A lysine on one of the target's helices stood at the centre of this site, with another lysine and an arginine close by and nonpolar and acidic side chains on a neighbouring helix. The target was an S-adenosylmethionine decarboxylase family protein from Veillonella nakazawae, and the binder was a nanobody, numbered here sequentially along its chain. Nothing was measured: all structures and effects on binding were computed.

Target sequence: MKEGVVMAEALGQELLIDLYSCDEDAISSATAVQESVATAFDLADLDVDEISCQVMDEEIALLSVAPGFHFTLHTYPALGYVAVDLYSFEQSLPLTLIMKALRKSFRAEKVKATSVQRGDFGNERDMKPRRKTKITT

Starting nanobody: EVQLLESGGGLVQPGGSLRLSCAASGRTSNIIAMAWFRQAPGKERELVSEILLSGLISYADSVKGRFTISRDNSKNTLYLQMNSLKPEDTAVYYCNAQSLTEYSDDNYWGQGTLVTVSS

Here is the predicted structure of the unmutated complex.
């Protein structure tokens, strides 16, 4: 193994989860959505700092920030659809468990998941950092 | 591993009531859902009611308004209150627990309790 290629590793992994044909009652209530997301984190044994939730014309927007990952979710009750973004940047998360818990909690009939590498510096040109500065002098 | 123990089945007249109980023990921390199923003679097993860890409840259409599922978290016990019982409710009733891990989806079943609704 060559140490000289360590900077070529991706900084993080984005998981995009699309949940289709969800139960409308499960995705129309901010309380129900928050409980479902909390359940997924509890099953995955993940501590989160805070869950923020906003209601917009029956759509629910949710954001959670935690050590090692960011989580966002948006519901579309009229379509029976939920979009989930999870950016993992420190260590392997139990992503399959999180996806399965959300599918069960929202009673989704179909789930699609896509994984995308973020901060992939496999091209050396992508490794041109900005000039180093410590501004607070 | 989860063990489920049902109780409360029996013989009852039409219009009567029964309350089923299911005590869960063992490795219950991964349970995401508990449910009651039933199987009548000559029929496939069917979902009667489910309660998710999040608190969301569902009922089969045939039992809505007559049956009530509930859970006592302090006792790890699932209940089914069955009111206005009909001969069509005659079945073996099974407790089910669904457990999720990163690597497995497991379903645990009790032995079943017989409910007979007959005049």
């Amino acid at each position: 193994m060559k140490e000289g290629v360590v900077m070529a590793e991706a900084l993080g992994q984005e998981l995009l989860i699309d949940l289709y044909s969800c139960d409308e009652d499960a995705i129309s209530s901010a309380t129900a959505v928050q409980e479902s997301v909390a359940t997924a984190f509890d099953l995955a044994d993940l501590d989160v700092d805070e869950i923020s939730c906003q209601v917009m014309d029956e759509e629910i927007a949710l954001l959670s920030v935690a050590p090692g990952f960011h989580f966002t979710l948006h519901t579309y009750p009229a379509l029976g659809y939920v979009a989930v973004d999870l950016y993992s940047f420190e260590q392997s998360l139990p992503l399959t468990l999180i996806m399965k818990a959300l599918r069960k909690s929202f009673r989704a009939e179909k789930v699609k998941a896509t994984s995308v590498q973020r901060g992939d510096f496999g091209n050396e040109r992508d490794m041109k950092p900005r000039r180093k500065t410590k501004i607070t002098t | 591993e989860v063990q489920l123990l049902e109780s409360g089945g029996g013989l009852v007249q039409p219009g009567g009531s029964l309350r089923l109980s299911c005590a869960a023990s063992g490795r219950t921390s991964n349970i995401i859902a508990m449910a009651w199923f039933r199987q009548a003679p000559g029929k496939e097993r069917e979902l009667v009611s489910e309660i998710l860890l999040s608190g969301l409840i569902s009922y089969a259409d045939s039992v809505k308004g007559r049956f009530t599922i509930s859970r006592d978290n302090s006792k790890n016990t699932l209940y089914l209150q069955m009111n206005s019982l009909k001969p069509e409710d005659t079945a073996v009733y099974y407790c089910n627990a669904q457990s999720l891990t990163e690597y497995s989806d497991d379903n645990y079943w009790g032995q079943g309790t017989l409910v007979t609704v007959s005049s």

That central residue, the target's Lys104, met all three binding loops, through Ile32 in CDR1, Glu50 and Leu52 in CDR2, and Gln98 in CDR3. Each step was compared with the working design, the best obtained up to that point.

## Step 1: positions 32 and 54

Leucine in place of Ile32, with alanine in place of Ser54, sharply lowered predicted affinity. The binder's Ile32 had nestled among the target's Thr39, Leu43, Ala101 and Lys104, while Ser54 in CDR2 had rested on Glu35. The variant could not be placed reliably. Altered branching or the lost hydroxyl may have been responsible, and neither change was kept.

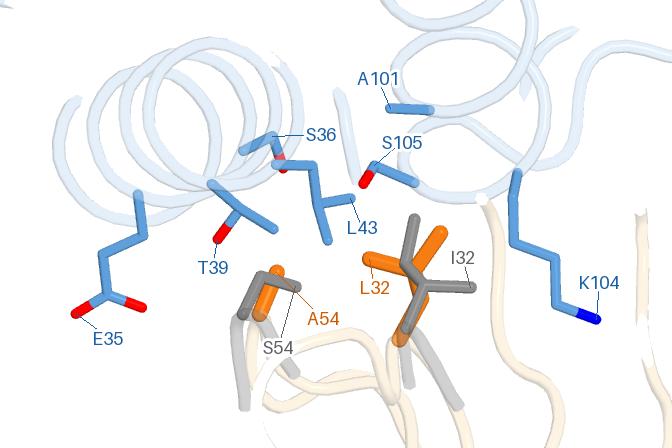
Leucine at 32 and alanine at 54 near the target's Glu35, Thr39, Leu43 and Lys104, with old side chains gray, new ones orange and target residues blue. Throughout, dashed lines are the polar contacts of just the one model drawn; the description keeps to bonds found in a majority of the models.

## Step 2: position 56

Isoleucine in place of Leu56 hardly moved predicted binding. This CDR2 side chain exchanged contact with the target's Ala26 for contact with its Ala32, apparently one small nonpolar surface serving as well as another. Leucine stayed.

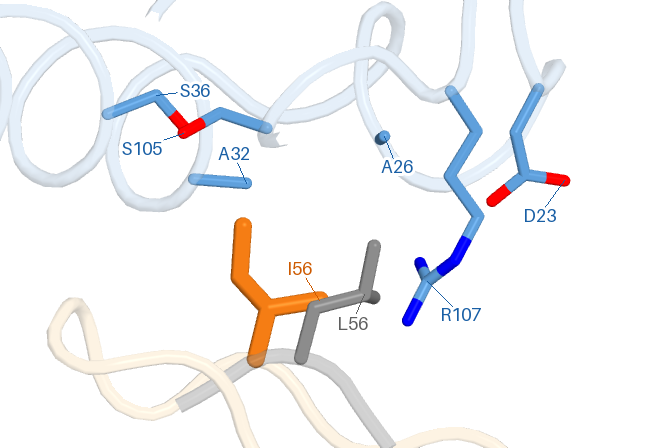
Isoleucine in place of Leu56, with the target's Ala26 and Ala32.

## Step 3: positions 54 and 100

Introducing alanine in place of Ser54 and phenylalanine in place of Leu100 greatly decreased modelled affinity. In CDR3, the ring extended leucine's contact with the target's Lys100 to Ala101 and Lys104, whereas Ala54 only grazed Glu35 and its neighbours. Broader contact at one position was thus no guarantee of improvement. Alanine had now featured in both rejected pairs, though never alone.

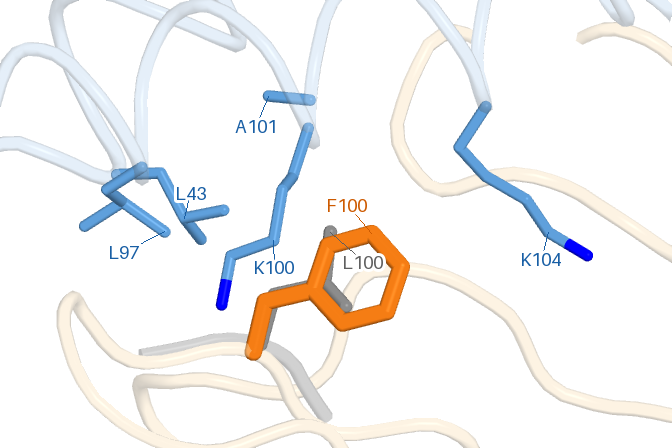
Phenylalanine in place of Leu100, with the target's Lys100, Ala101 and Lys104.

## Step 4: position 50

For aspartate in place of Glu50, the predicted outcome was a large loss of affinity. The glutamate had formed salt bridges with the target's Lys104 and Arg107, and the variant had no dependable binding mode. Aspartate carries the same charge but is one methylene shorter, which suggested that reach mattered. Glutamate remained.

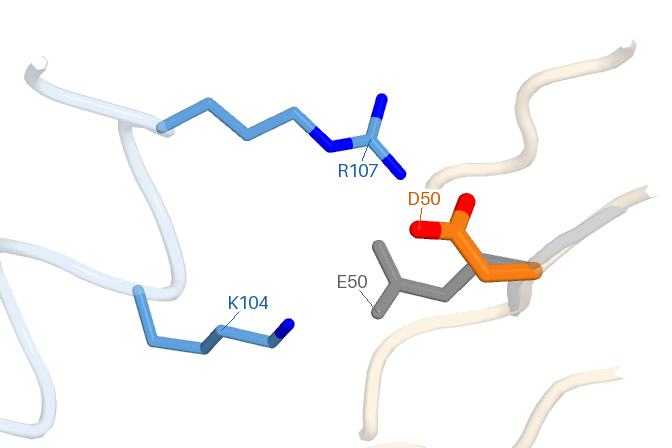
Aspartate in place of Glu50, overlaid on the earlier pose beside the target's Lys104 and Arg107.

## Step 5: position 52

Arginine in place of Leu52 counted as a heavy loss for predicted binding and was discarded. The leucine had lain against the target's Lys104 and Ser105; with arginine, the complex was uncertain. The change probably sacrificed a compact nonpolar fit while bringing positive charge to an already basic patch.

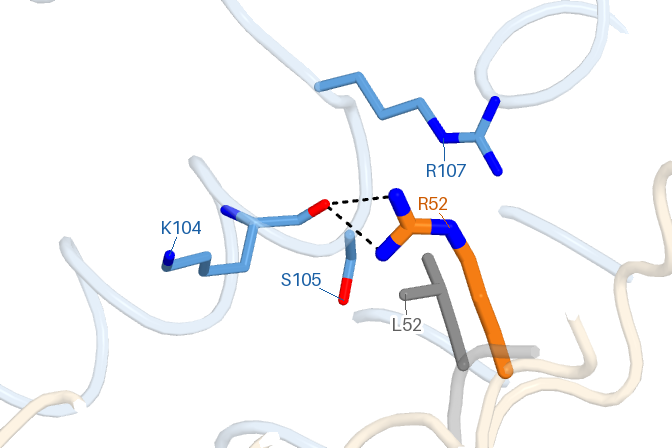
Arginine in place of Leu52, with the target's Lys104, Ser105 and Arg107.

## Step 6: position 101

Tyrosine in place of Thr101 amounted to a major predicted setback, and threonine stayed. This CDR3 residue had hydrogen-bonded through its backbone to the target's Lys100, and no credible pose emerged after the change. Tyrosine has the same backbone, so the contacts did not explain the result.

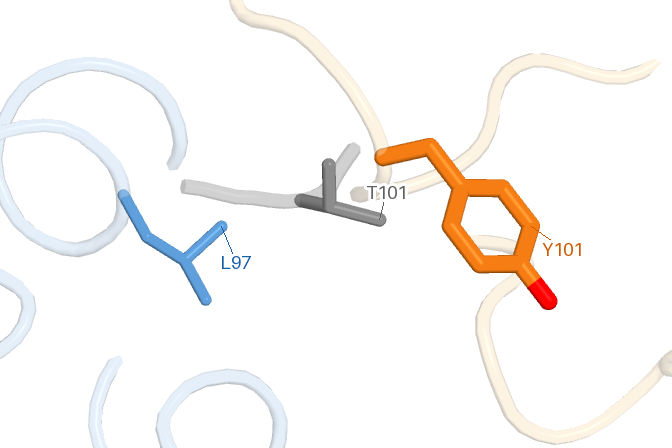
Tyrosine in place of Thr101, overlaid on the earlier pose near the target's Leu97.

## Step 7: positions 50 and 56

Valine in place of Glu50, with arginine in place of Leu56, lowered predicted affinity steeply. Valine could not form salt bridges with the target's Lys104 and Arg107, and arginine put a charge where leucine had touched Ala26. The placement became unreliable and the pair was dropped. Given step 4, losing glutamate might alone have sufficed.

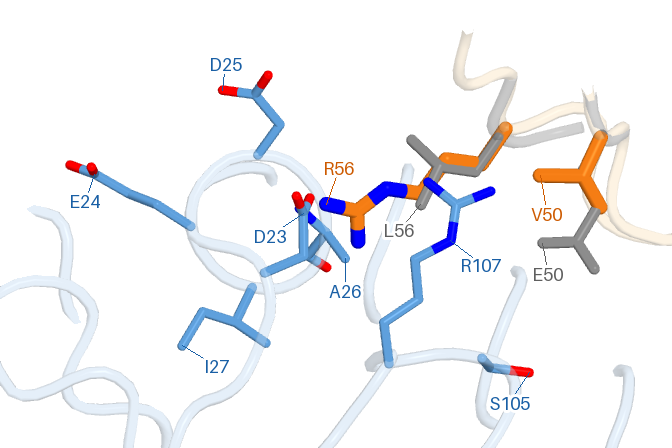
Valine at 50 and arginine at 56, overlaid on the earlier pose with the target's Ala26 and Arg107.

## Step 8: positions 52 and 100

Serine in place of Leu52, with asparagine in place of Leu100, severely impaired modelled binding. The leucines had covered the target's Lys104, Ser105 and Lys100, and the variant found no convincing pose. A lysine's hydrocarbon stem offers nonpolar surface, which these smaller polar residues presumably suited poorly. Both leucines were retained.

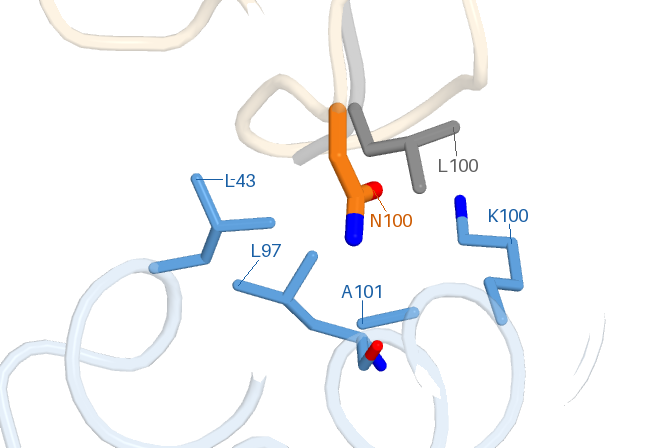
Asparagine in place of Leu100, overlaid on the earlier pose with the target's Lys100 and Ala101.

## Step 9: position 104

Introducing lysine in place of the binder's Ser104 decreased predicted affinity. The backbone hydrogen bond from this CDR3 position to the target's Lys100 gave way to a glancing contact, and the binder's Glu102 lost a hydrogen bond to Thr96. Repulsion between the lysines may have shifted the loop. Serine stayed.

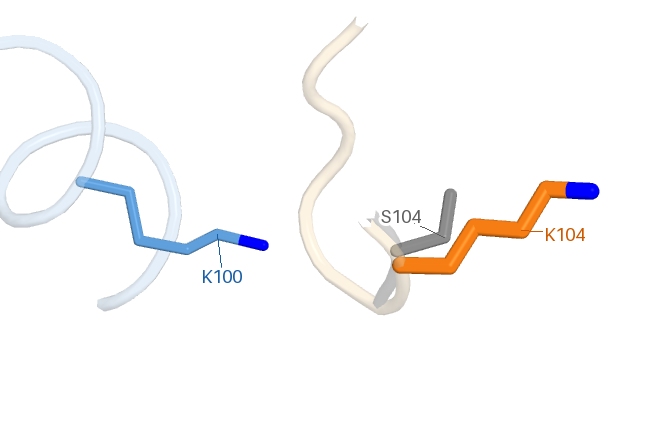
Lysine in place of the binder's Ser104, with the target's Lys100.

## Step 10: position 102

With serine in place of Glu102, the prediction was a large loss of affinity. The glutamate had packed against the target's Pro94 and Thr96 and hydrogen-bonded to Thr96 and to the backbone of Thr96 and Leu97. Serine merely brushed the area, and the binder's Ser104 lost its bond to the target's Lys100. Serine seemed too short to anchor CDR3 and was rejected.

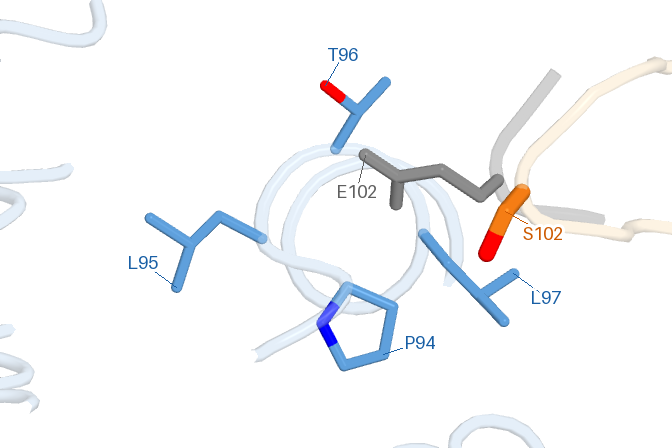
Serine in place of Glu102, with the target's Pro94, Thr96 and Leu97.

## Step 11: positions 30 and 52

Leucine in place of Asn30, with serine in place of Leu52, rated far below the working design for predicted binding. Asn30 in CDR1 had only skimmed the target's Leu43, whereas Leu52 had sat against Lys104 and Ser105. No trustworthy complex resulted. Earlier steps made position 52 the likelier cause, although the pair could not be separated.

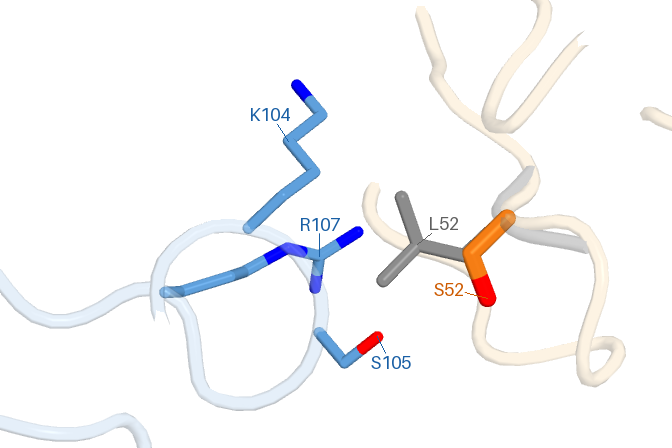
Serine in place of Leu52, overlaid on the earlier pose with the target's Lys104, Ser105 and Arg107.

## Step 12: positions 50 and 56

Aspartate in place of Glu50, with valine in place of Leu56, was a severe predicted setback. Both changes shortened side chains, one facing the target's Lys104 and Arg107, the other Ala26, and the pose was again unresolved. Aspartate alone had done as much, so little was learned about valine. The starting sequence remained the working design.

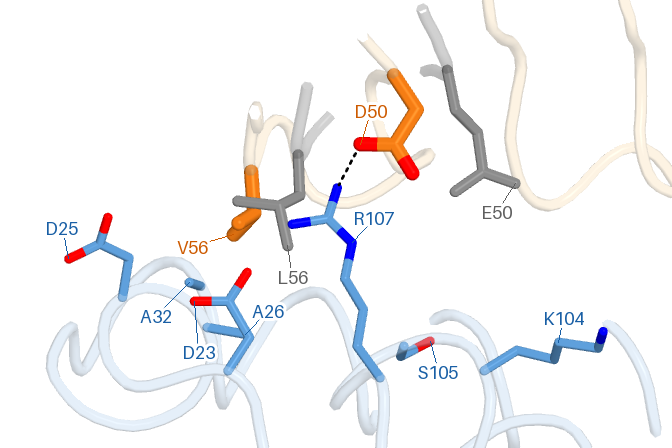
Aspartate at 50 and valine at 56, with the target's Ala26, Lys104 and Arg107.

## Step 13: position 54

Histidine in place of Ser54 left predicted affinity about the same. The ring abandoned the target's Glu35 for Ala38, Thr39 and Asp42, hydrogen-bonding to the last, while the binder's Leu56 lost contact with Ala26. Gain and loss apparently cancelled, and histidine was not adopted.

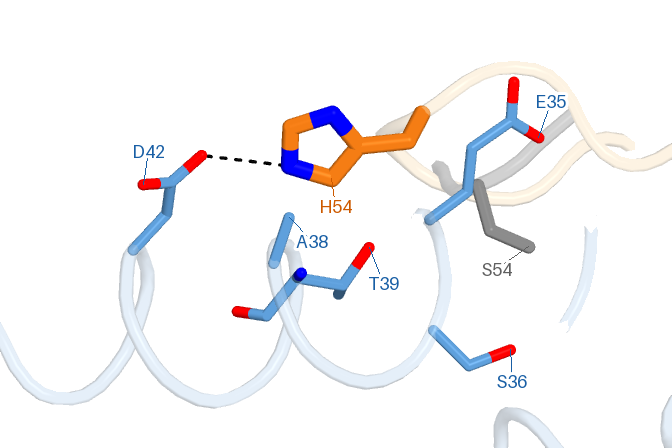
Histidine in place of Ser54, with the target's Glu35, Ala38, Thr39 and Asp42.

## Step 14: positions 54 and 102

Threonine in place of Ser54, with glutamine in place of Glu102, improved predicted binding. Threonine, with its extra methyl group, touched the target's Ser36 as well as Glu35. Glutamine gave up one hydrogen bond to Thr96 but preserved the packing and the bonds to the backbone of Thr96 and Leu97, suggesting that length and polarity mattered more than charge. The binder's Leu52 also gained contact with Arg107. Neither change could be credited alone, and both entered the working design.

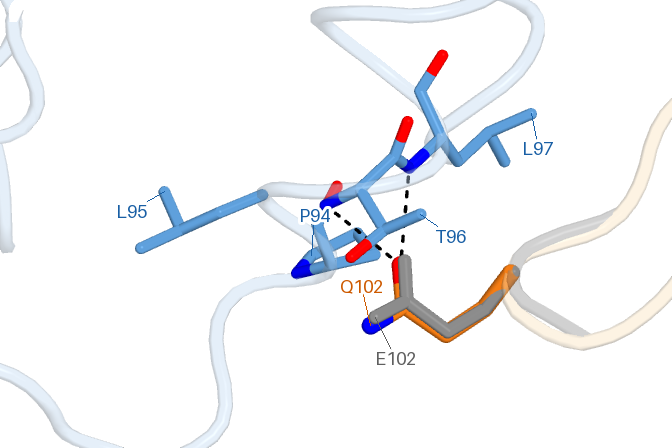
Glutamine in place of Glu102, with the target's Pro94, Thr96 and Leu97.

## Step 15: position 53

Introducing arginine in place of Leu53 increased modelled affinity. Leucine had leaned on the target's Thr39; arginine kept that contact, reached Leu43 and formed a salt bridge with Asp42. Its long stem and charged tip seemed well matched to this partly nonpolar, partly acidic helix face. The change was carried forward.

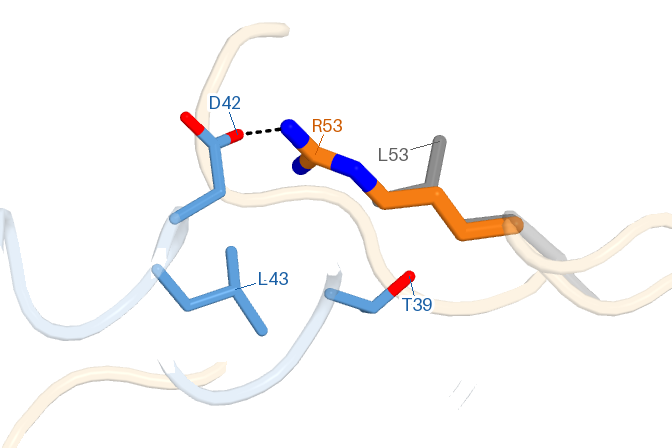
Arginine in place of Leu53, with the target's Thr39, Asp42 and Leu43.

## Step 16: position 57

For valine in place of Ile57, the prediction was essentially no change in affinity. A faint contact between this CDR2 residue and the target's Arg107 became a backbone hydrogen bond, without evident benefit. Isoleucine stayed.

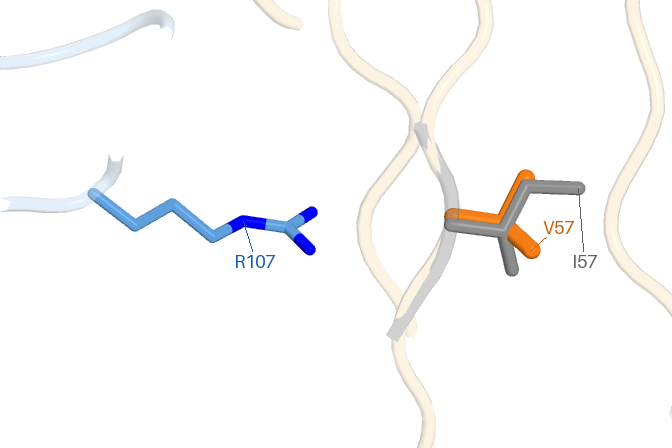
Valine in place of Ile57, with the target's Arg107.

## The resulting design

The best design combined Arg53, Thr54 and Gln102. It was predicted to bind far better than the starting nanobody, with a confidently modelled interface.

Final nanobody: EVQLLESGGGLVQPGGSLRLSCAASGRTSNIIAMAWFRQAPGKERELVSEILRTGLISYADSVKGRFTISRDNSKNTLYLQMNSLKPEDTAVYYCNAQSLTQYSDDNYWGQGTLVTVSS

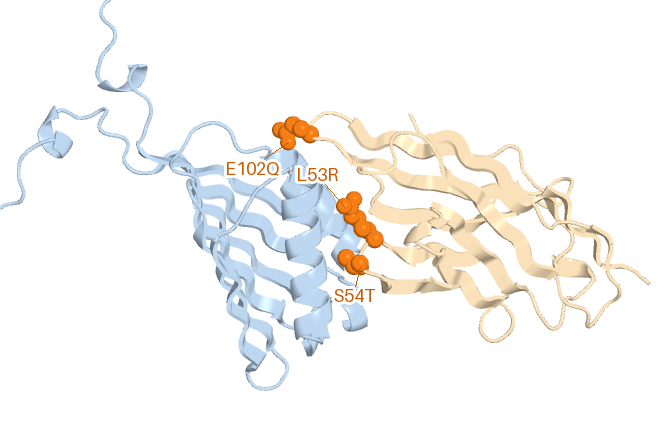
The whole final complex, with the target pale blue, the binder pale orange and side chains differing from the start as orange spheres.

## What the target asked of a binder

Around the target's Lys104 and Arg107, the predictions favoured a full-length glutamate at binder position 50 and leucine at 52, supported by contacts from Ile32, Ser58 and Gln98. On the neighbouring helix they favoured arginine at 53, reaching Asp42, and accommodated polar residues at 54. Position 56 accepted either leucine or isoleucine.

In CDR3 they favoured a long polar side chain at 102, able to bond to the target's backbone at Thr96 and Leu97. The binder's Leu100, Thr101, Ser104 and Asp105 enclosed the target's Lys100 through packing, backbone hydrogen bonds and a salt bridge.

The predictions argued against shortening binder residues 50 or 102, placing tyrosine at 101, or adding positive charge at 52 or 104, beside the target's lysines. Positive charge was favoured where it met an acidic partner.